Sequential single and paired substitutions in an 82-residue minibinder against GreA

The target was the bacterial transcription elongation factor GreA, possibly a single domain of it.

Target sequence: MQEQILLTVSGHEKIKKELQDLKNRRLKISQRIKTAREFGDLSENSEYEDAKNEQSFVEGRILELEEMLRRAKVLTKNGTDKVELGSTVILKIDGQSPEYTIVGASESDPGTGKISVDSPLGHSLMGCAKGEEVEILTPNGKMACEVVAIK

Starting binder sequence: DDKELIEFLKAYAKKMQKKEGLTEDDYELIVDIVEERLKLIKEILKKKGLEGKVTEEDMKEIIAKYVDDVVKEILEMKAENQ

Folding the sequences together gives this model.
């Protein structure tokens, strides 16, 4: 039974980098093995045995990492499907897709897209999931918007 | 058994070497890498009690996939060094 492995973006990138480094290393190890074979008596060749041992380790690690990547599900920053303090949300309003970051009242700066969790819009968005419709109050009345993405 | 799988590996790797214009050194690298992978896979299958559930044809398909992957890795590495 295969279960998904949950990774942050950073964790996923680290695994990909390690995998690529190991793949580069595997090619060099195989060349060492070839060179060691050309010297004859392999049963007493410590370089051959060292290279074969390293090959086994590297191939085993590559297999592990390939399986981890195959099972991986990459989480967005903050790792949740729901709006929370510190979340950046993309909304769909009247054919536009504005982006807001939910912050504390002291950090509010509507001109840069930072809205207070205590504001009507911030309060209405808290706990919302992707795809959820939210009613907001504007100076021109109530408007419906949709949560398109949570970052 | 192992002899037949190894003969298949060498034949398939040689085919891919010629198809992609790889060197004899590249061919030898492919064979060495995939042989070690096969050894590890067989050990895993033995530990899980699955040896009898994987046919020779299944193993040949696995070998072909691994060879294709290693060939791709070699080609990508040569492209990066250009």
């Amino acid at each position: 039974m295969q279960e998904q492995i949950l990774l942050t973006v950073s964790g996923h990138e680290k695994i990909k980098k390690e995998l690529q480094d190991l793949k580069n290393r595997r090619l060099k190890i195989s060349q060492r093995i070839k060179t060691a074979r050309e010297f004859g008596d392999l049963s007493e060749n410590s370089e051959y045995e060292d290279a074969k041992n390293e090959q086994s380790f590297v191939e085993g690690r590559i297999l592990e990492l390939e399986e981890m990547l195959r099972r991986a599900k990459v989480l967005t920053k903050n790792g949740t499907d729901k709006v929370e303090l510190g979340s950046t949300v993309i909304l769909k309003i009247d054919g536009q897709s504005p982006e807001y970051t939910i912050v504390g009242a002291s950090e509010s700066d509507p001109g840069t897209g930072k809205i207070s969790v205590d504001s009507p819009l911030g309060h209405s968005l808290m706990g919302c999931a992707k795809g959820e419709e939210v009613e907001i109050l504007t100076p021109n009345g109530k408007m419906a918007c949709e949560v398109v993405a949570i970052k | 058994d192992d002899k037949e799988l190894i003969e298949f590996l060498k034949a398939y790797a040689k085919k891919m070497q010629k198809k992609e214009g790889l060197t004899e050194d590249d061919y030898e690298l492919i064979v060495d890498i995939v042989e070690e992978r096969l050894k590890l896979i067989k050990e895993i299958l033995k530990k899980k009690g699955l040896e009898g559930k994987v046919t020779e044809e299944d193993m040949k398909e696995i070998i072909a996939k691994y060879v294709d992957d290693v060939v791709k890795e070699i080609l990508e590495m040569k492209a990066e060094n250009q």

All structures, and every gain, loss or absence of effect described here, are computational estimates, not measurements.

Trial 1 introduced the swap E73R into the starting binder, which served as the first working design (the best so far). E73 sat on the binder's third helix, where it packed against the target's K23, formed salt bridges with K23 and R26, and lay near the like-charged E66. So, the E73R variant versus the working design: the variant was predicted to bind far weaker, and the working design stayed unchanged. No trustworthy placement emerged, so new contacts could not be read. Arginine probably brought unwelcome positive charge towards K23 and R26.

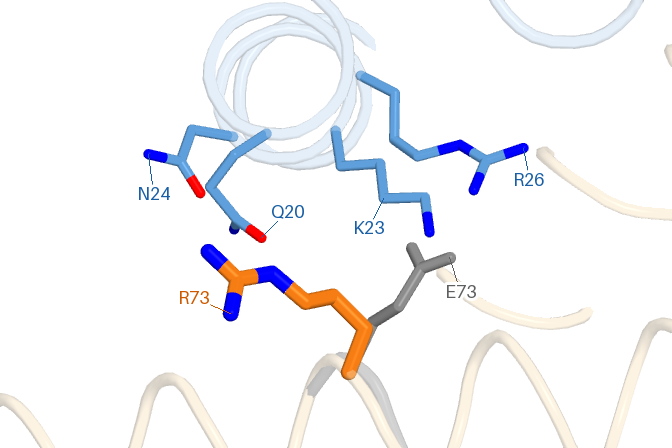
Close-up of E73R laid onto the earlier design's pose, with the old side chain gray, the new one orange and target residues Q20, K23, N24 and R26 blue. Dashes in these pictures mark polar contacts in a single prediction; some don't hold up in repeat predictions, and the text doesn't count them.

Trial 2 returned to the same glutamate with the swap E73N, which shortened the side chain and removed its charge. The contacts at stake were again those with the target's K23 and R26, beside E66. Benchmarked against the working design, the E73N variant was predicted to rank higher for binding, and it became the new working design. N73 packed on the target's K23 and L27 and hydrogen-bonded to R26. Nearby, the binder's I74 gained packing on L27 while L29 lost it. A neutral polar side chain probably kept a link to R26 without placing negative charge near E66.

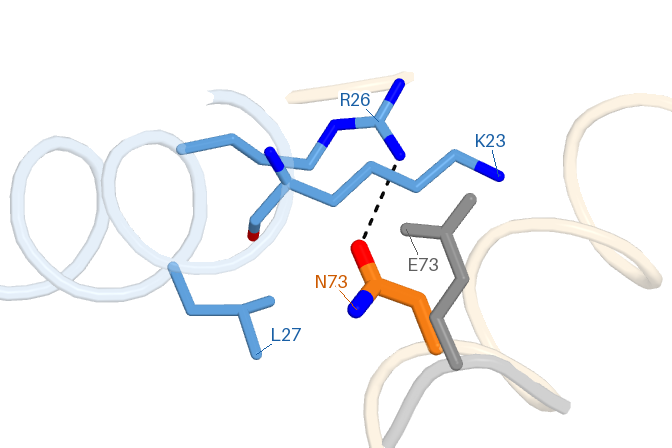
Close-up of E73N with target residues K23, R26 and L27.

Trial 3 moved to the second helix with the swap E36R. E36 packed against the target's Q55, S56 and E59 and hydrogen-bonded to S56. It seemed from the predictions that E36R, when placed in the working design, was strongly unfavorable to binding, so it was not kept. The modelled complex had no dependable arrangement. Arginine is larger and reverses the charge, and the target's positively charged K52 lies close by, which may have made the exchange costly.

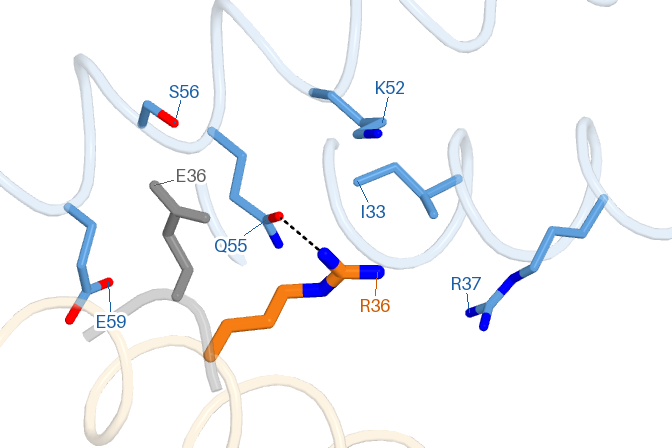
Close-up of E36R with target residues I33, R37, K52, Q55, S56 and E59.

Trial 4 combined two neighboring swaps on the third helix, N73W and I74P. N73 packed on the target's K23 and L27 and hydrogen-bonded to R26, while I74 packed on L27. So, the N73W, I74P variant versus the working design: the variant was predicted to bind much weaker, and it was dropped. Its placement was too uncertain to interpret. Proline generally disrupts helices, a likely contributor, but the pair cannot show how much of the loss came from the bulky tryptophan.

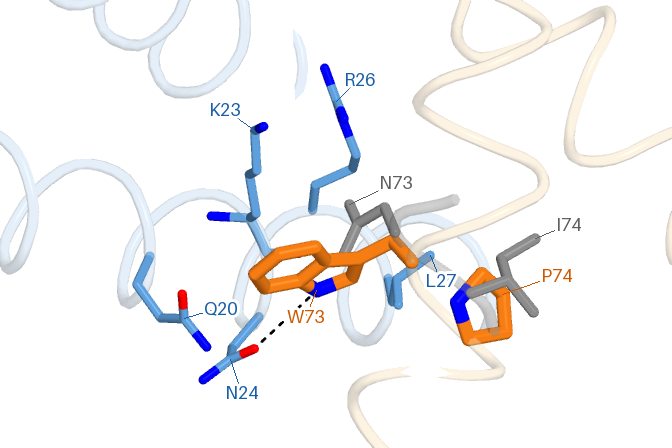
Close-up of N73W and I74P with target residues Q20, K23, N24, R26 and L27.

Trial 5 paired E28Y with E36G, both on the second helix. E28 packed on the target's K34, and E36 held its contacts with Q55, S56 and E59. Benchmarked against the working design, the E28Y, E36G variant was predicted to rank lower for binding, and the working design stood. Neither new residue kept a stable contact with the target, although the binder's D69 gained salt bridges with K23 and R26. Those gains apparently did not make up for the losses; glycine, at least, has no side chain with which to replace what E36 had offered.

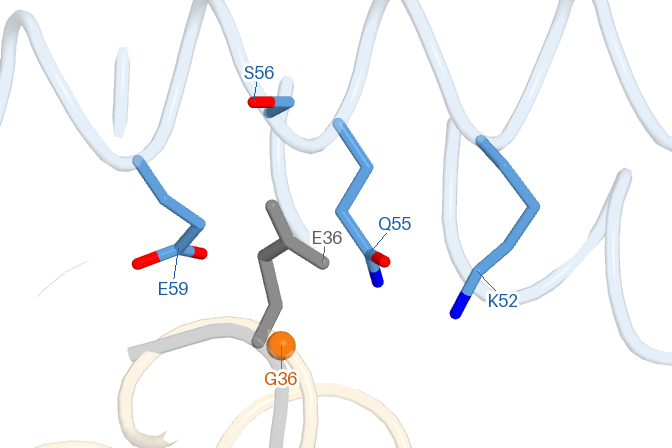
Close-up of E36G with target residues K52, Q55, S56 and E59.

Trial 6 made two glycine swaps on the second helix, D25G and D32G. D25 formed a salt bridge with the target's K34, and D32 formed one with the target's R37. It seemed from the predictions that D25G with D32G, when placed in the working design, was unfavorable to binding, and neither was carried forward. G25 was left with only a marginal approach to K34, and G32 with a similar one to Q55. The likely reason is the loss of both charged side chains, though their separate shares are unknown.

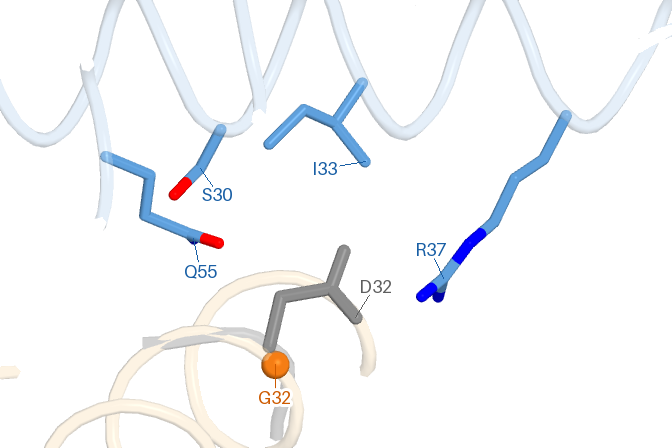
Close-up of D32G with target residues S30, I33, R37 and Q55.

Trial 7 joined I33T on the second helix to Y66W on the third. The binder's I33 packed on the target's R26 and S30, while Y66 came only marginally near L63. So, the I33T, Y66W variant versus the working design: the variant was predicted to bind weaker, and the working design was retained. T33 still packed on R26 but lost S30, and W66 made no lasting contact. Elsewhere, L29 reached L27, R37 reached E59 and L40 reached L63, while I74 lost L27. Threonine's smaller, more polar side chain may have weakened the packing at position 33, but the two swaps were not separated.

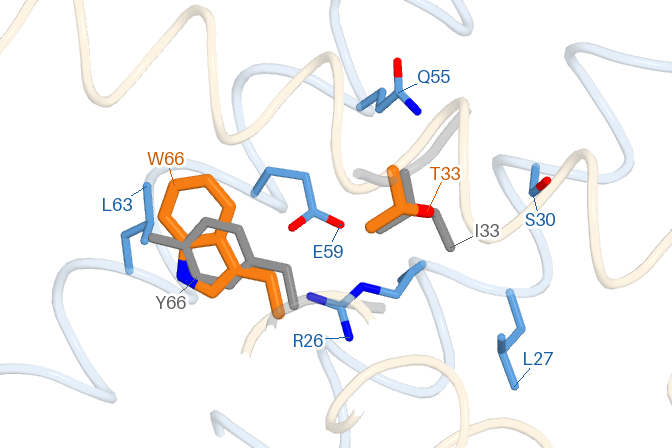
Close-up of I33T and Y66W with target residues R26, L27, S30, Q55, E59 and L63.

Trial 8 revisited the two aspartates with D25N and D32N, which removed their charges but kept their size nearly the same. The salt bridges to the target's K34 and R37 were at stake. Benchmarked against the working design, the D25N, D32N variant was predicted to rank higher for binding, and it became the working design. N25 packed on K34 and hydrogen-bonded to Q31 and K34; N32 hydrogen-bonded to S30 and Q55. The backbone of the binder's L29 also gained a hydrogen bond to S30. Asparagine's neutral polar group seems to have suited the polar neighbors here, though the gain belongs to the pair.

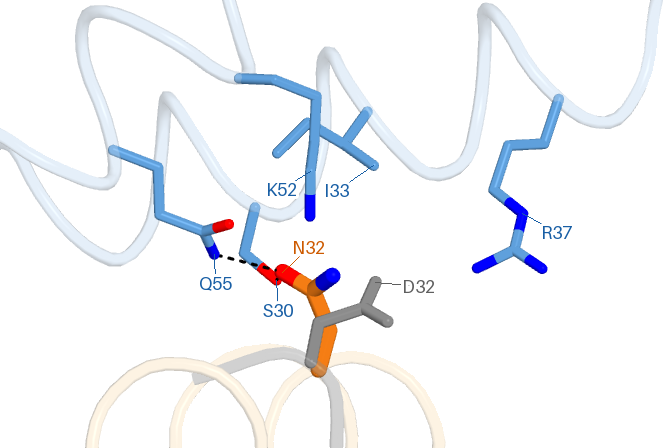
Close-up of D32N with target residues S30, I33, R37, K52 and Q55.

Trial 9 tested I33Q alone. The binder's I33 still packed on the target's R26 and S30. It seemed from the predictions that I33Q, when placed in the working design, was strongly unfavorable to binding, and the isoleucine stayed. No reliable placement was obtained. Glutamine is of comparable length but polar, which suggests that this position depends on a hydrophobic side chain.

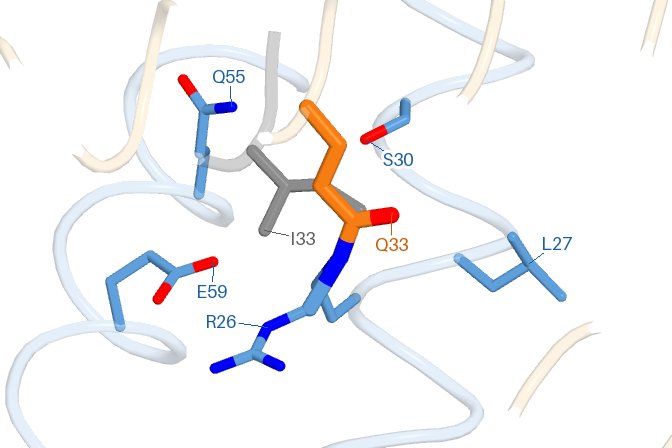
Close-up of I33Q with target residues R26, L27, S30, Q55 and E59.

Trial 10 made the swap K42Q, at a second-helix residue with no stable contact to the target. So, the K42Q variant versus the working design: the two were predicted to bind about the same, and K42 was kept. Q42 made no stable contact either, in keeping with a position away from the interface.

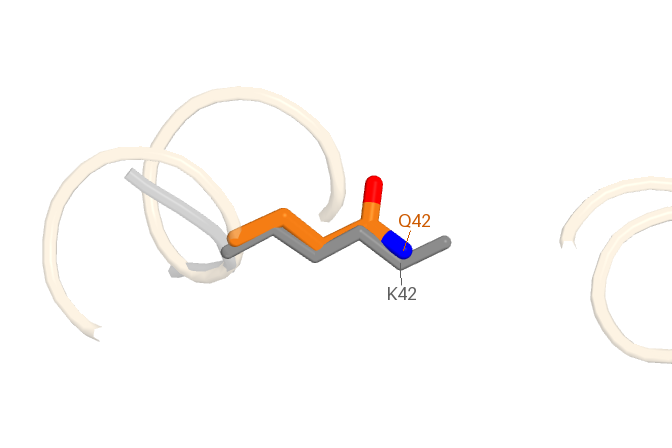
Close-up of K42Q, with no target residue near enough to be drawn.

Trial 11 combined V71A and M77Q on the third helix. V71 had no stable target contact, whereas M77 packed on the target's L27. Benchmarked against the working design, the V71A, M77Q variant was predicted to rank about equally for binding, and it was not carried forward. A71 remained without contact and Q77 still packed on L27, which may be why the exchange at 77 cost little.

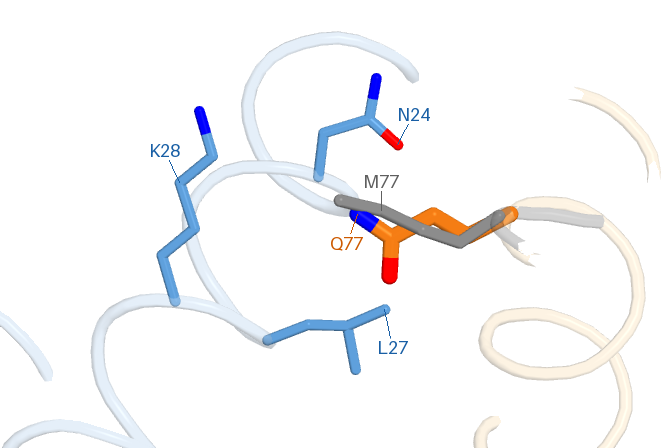
Close-up of M77Q with target residues N24, L27 and K28.

Trial 12 placed asparagine at two contact positions on the second helix, I33N and E36N. I33 packed on the target's R26 and S30; E36 packed on Q55, S56 and E59 and hydrogen-bonded to S56. It seemed from the predictions that I33N with E36N, when placed in the working design, was strongly unfavorable to binding, and both were rejected. The complex again had no dependable arrangement. Putting a polar side chain in place of isoleucine is a plausible cause, but the contribution of E36N remains unresolved.

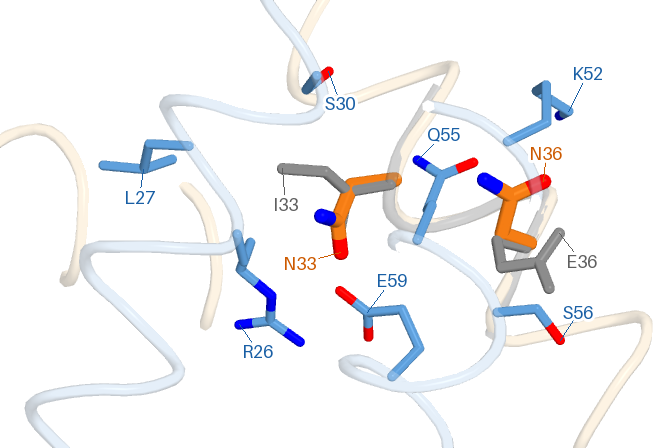
Close-up of E36N and I33N laid onto the earlier design's pose, with target residues R26, L27, S30, K52, Q55, S56 and E59.

Trial 13 paired N25D, which restored the starting residue, with R37D. N25 packed on the target's K34 and hydrogen-bonded to Q31 and K34. The binder's R37 formed salt bridges with E59 and E66 and packed on L63, despite lying near the like-charged R26. So, the N25D, R37D variant versus the working design: the variant was predicted to bind far weaker, and it was set aside. The binder settled in a different pose, where D25 had no stable contact and D37 hydrogen-bonded to Q31. Aspartate at 37 would probably be repelled by E59 and E66, although the paired swap prevents a firm assignment.

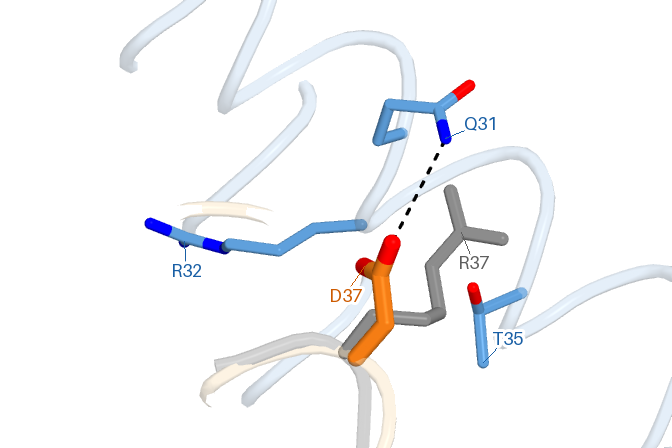
Close-up of R37D, with the old binder laid onto the new pose and target residues Q31, R32 and T35.

Trial 14 made the swap E43Q on the second helix, where E43 had no stable target contact. Benchmarked against the working design, the E43Q variant was predicted to rank about equally for binding, and E43 was retained. Q43 was equally without contact, so removing this charge had no evident local consequence.

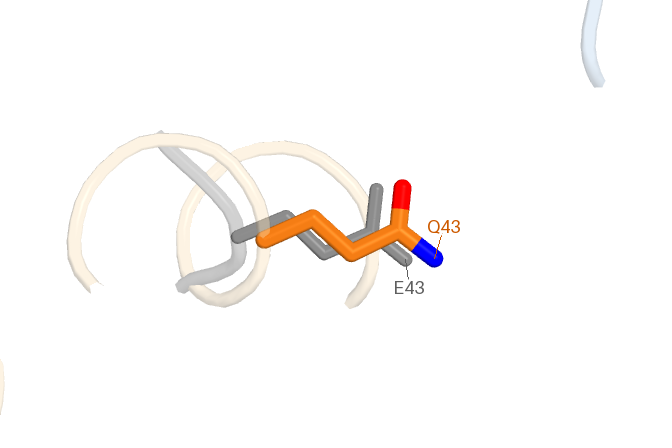
Close-up of E43Q, with no target residue near enough to be drawn.

Trial 15 made the charge-reversing swap E61K on the third helix, at another residue without stable target contact. It seemed from the predictions that E61K, when placed in the working design, was favorable to binding, and it was carried forward. K61 itself touched nothing on the target. Elsewhere, the binder's I33 gained packing on L27, Y66 gained hydrogen bonds to R26 and E59, and R37 was no longer crowded by R26. These shifts accompany the gain, but the contacts do not show how K61 would cause them.

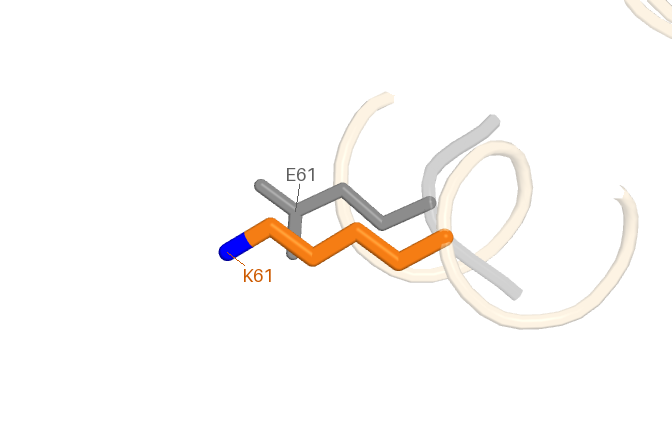
Close-up of E61K, with no target residue near enough to be drawn.

Trial 16 tested N73D, which returned negative charge to position 73. N73 packed on the target's K23 and L27 and hydrogen-bonded to N24 and R26. So, the N73D variant versus the working design: the variant was predicted to bind far weaker, and N73 was kept. D73 packed on K23 and formed salt bridges with K23 and R26, but the binder's Y66 lost its hydrogen bonds to R26 and E59 and its packing on E59. R37 also came close to R26 again. The new salt bridges evidently did not compensate, and the contacts do not fully explain so large a drop.

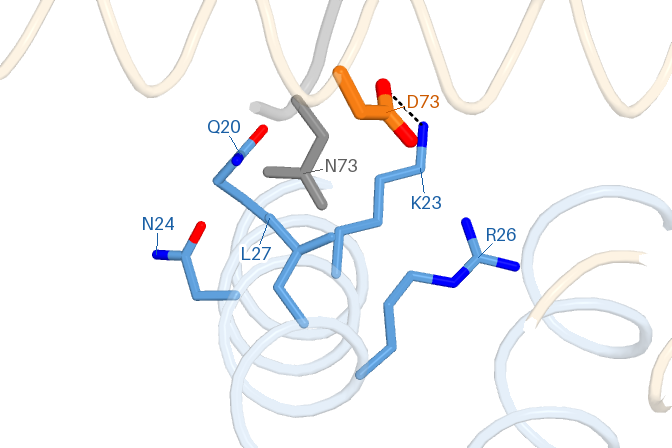
Close-up of N73D with target residues Q20, K23, N24, R26 and L27.

Trial 17 made the swap N25I. N25 packed on the target's K34 and hydrogen-bonded to Q31 and K34. Benchmarked against the working design, the N25I variant was predicted to rank far lower for binding, and it was discarded. No trustworthy placement resulted. Isoleucine's side chain cannot hydrogen-bond, a likely handicap beside these polar residues.

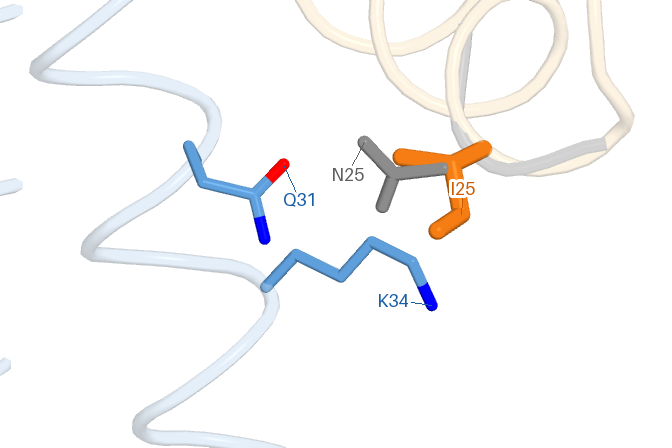
Close-up of N25I with target residues Q31 and K34.

Trial 18 combined R37N with N73L. The binder's R37 formed salt bridges with the target's E59 and E66 and packed on L63; N73 packed on K23 and L27 and hydrogen-bonded to N24 and R26. It seemed from the predictions that R37N with N73L, when placed in the working design, was strongly unfavorable to binding, and neither was kept. The arrangement was too uncertain to read. One swap removed a charge and the other a polar group, so either or both may be responsible.

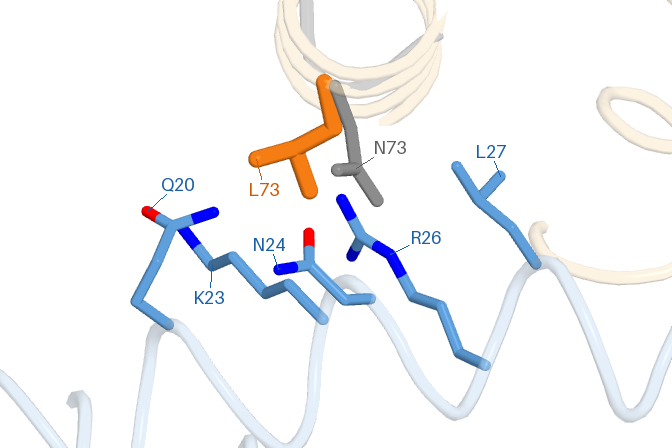
Close-up of N73L laid onto the earlier design's pose, with target residues Q20, K23, N24, R26 and L27.

Trial 19 made the swap E76Y on the third helix, where E76 had only a slight approach to the target's Q20. So, the E76Y variant versus the working design: the variant was predicted to bind weaker, and E76 stayed. Y76 did pack on Q20, but I33 lost L27, Y66 lost its hydrogen bonds to R26 and E59, and R37 again neared R26. The added local contact seems to have been outweighed by these losses.

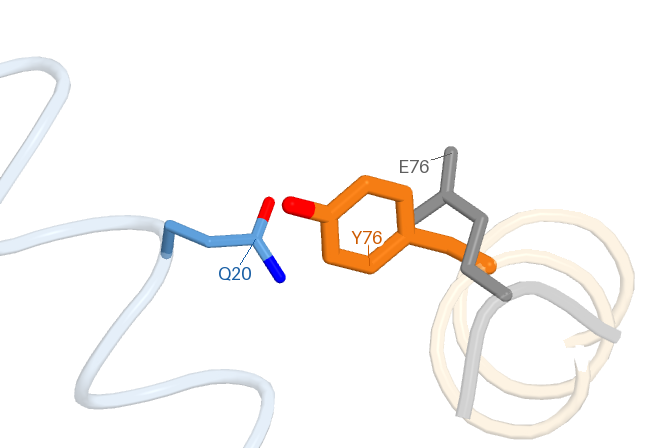
Close-up of E76Y with target residue Q20.

The overall best was therefore the design from trial 15, carrying D25N, D32N, E61K and E73N. It was predicted to bind far more strongly than the starting binder.

Final binder sequence: DDKELIEFLKAYAKKMQKKEGLTENDYELIVNIVEERLKLIKEILKKKGLEGKVTEEDMKKIIAKYVDDVVKNILEMKAENQ

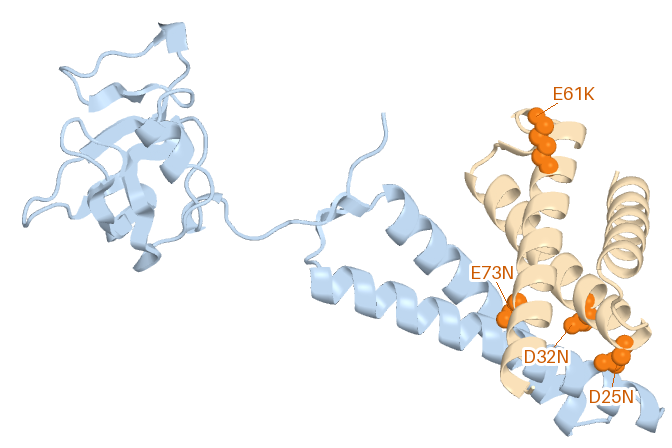
The whole final complex, with the target pale blue, the binder pale orange and side chains that differ from the start shown as orange spheres.

Taken together, the predictions favor a binder that lays two helices against the target's helical surface. On the second helix, position 33 calls for a hydrophobic side chain against R26, L27 and S30: glutamine alone was strongly disfavored, and threonine and asparagine fared poorly in pairs. Position 25 favors asparagine, near Q31 and K34, over isoleucine; asparagine at 32, near S30 and Q55, was favorable only as tested together with N25. Glycine at both positions was unfavorable. E36 is best kept, since arginine was strongly disfavored and the paired glycine and asparagine variants also lost ground. R37 suits the acidic E59 and E66, though its replacements were never tested alone.

On the third helix, position 73 favors asparagine, a small, neutral, polar residue beside K23, N24, L27 and R26. Arginine and aspartate were each strongly disfavored there, and tryptophan and leucine failed in combinations. Y66 and D69 add polar or charged contacts, while I74 and M77 pack on L27; position 77 appeared tolerant of glutamine. Away from the contacts, K42Q and E43Q changed little, yet E61K was favorable, so distant positions are not always neutral. The main things to avoid are polar replacements at 33, a charge at 73, and a new contact, such as that of Y76, gained at the expense of the existing network.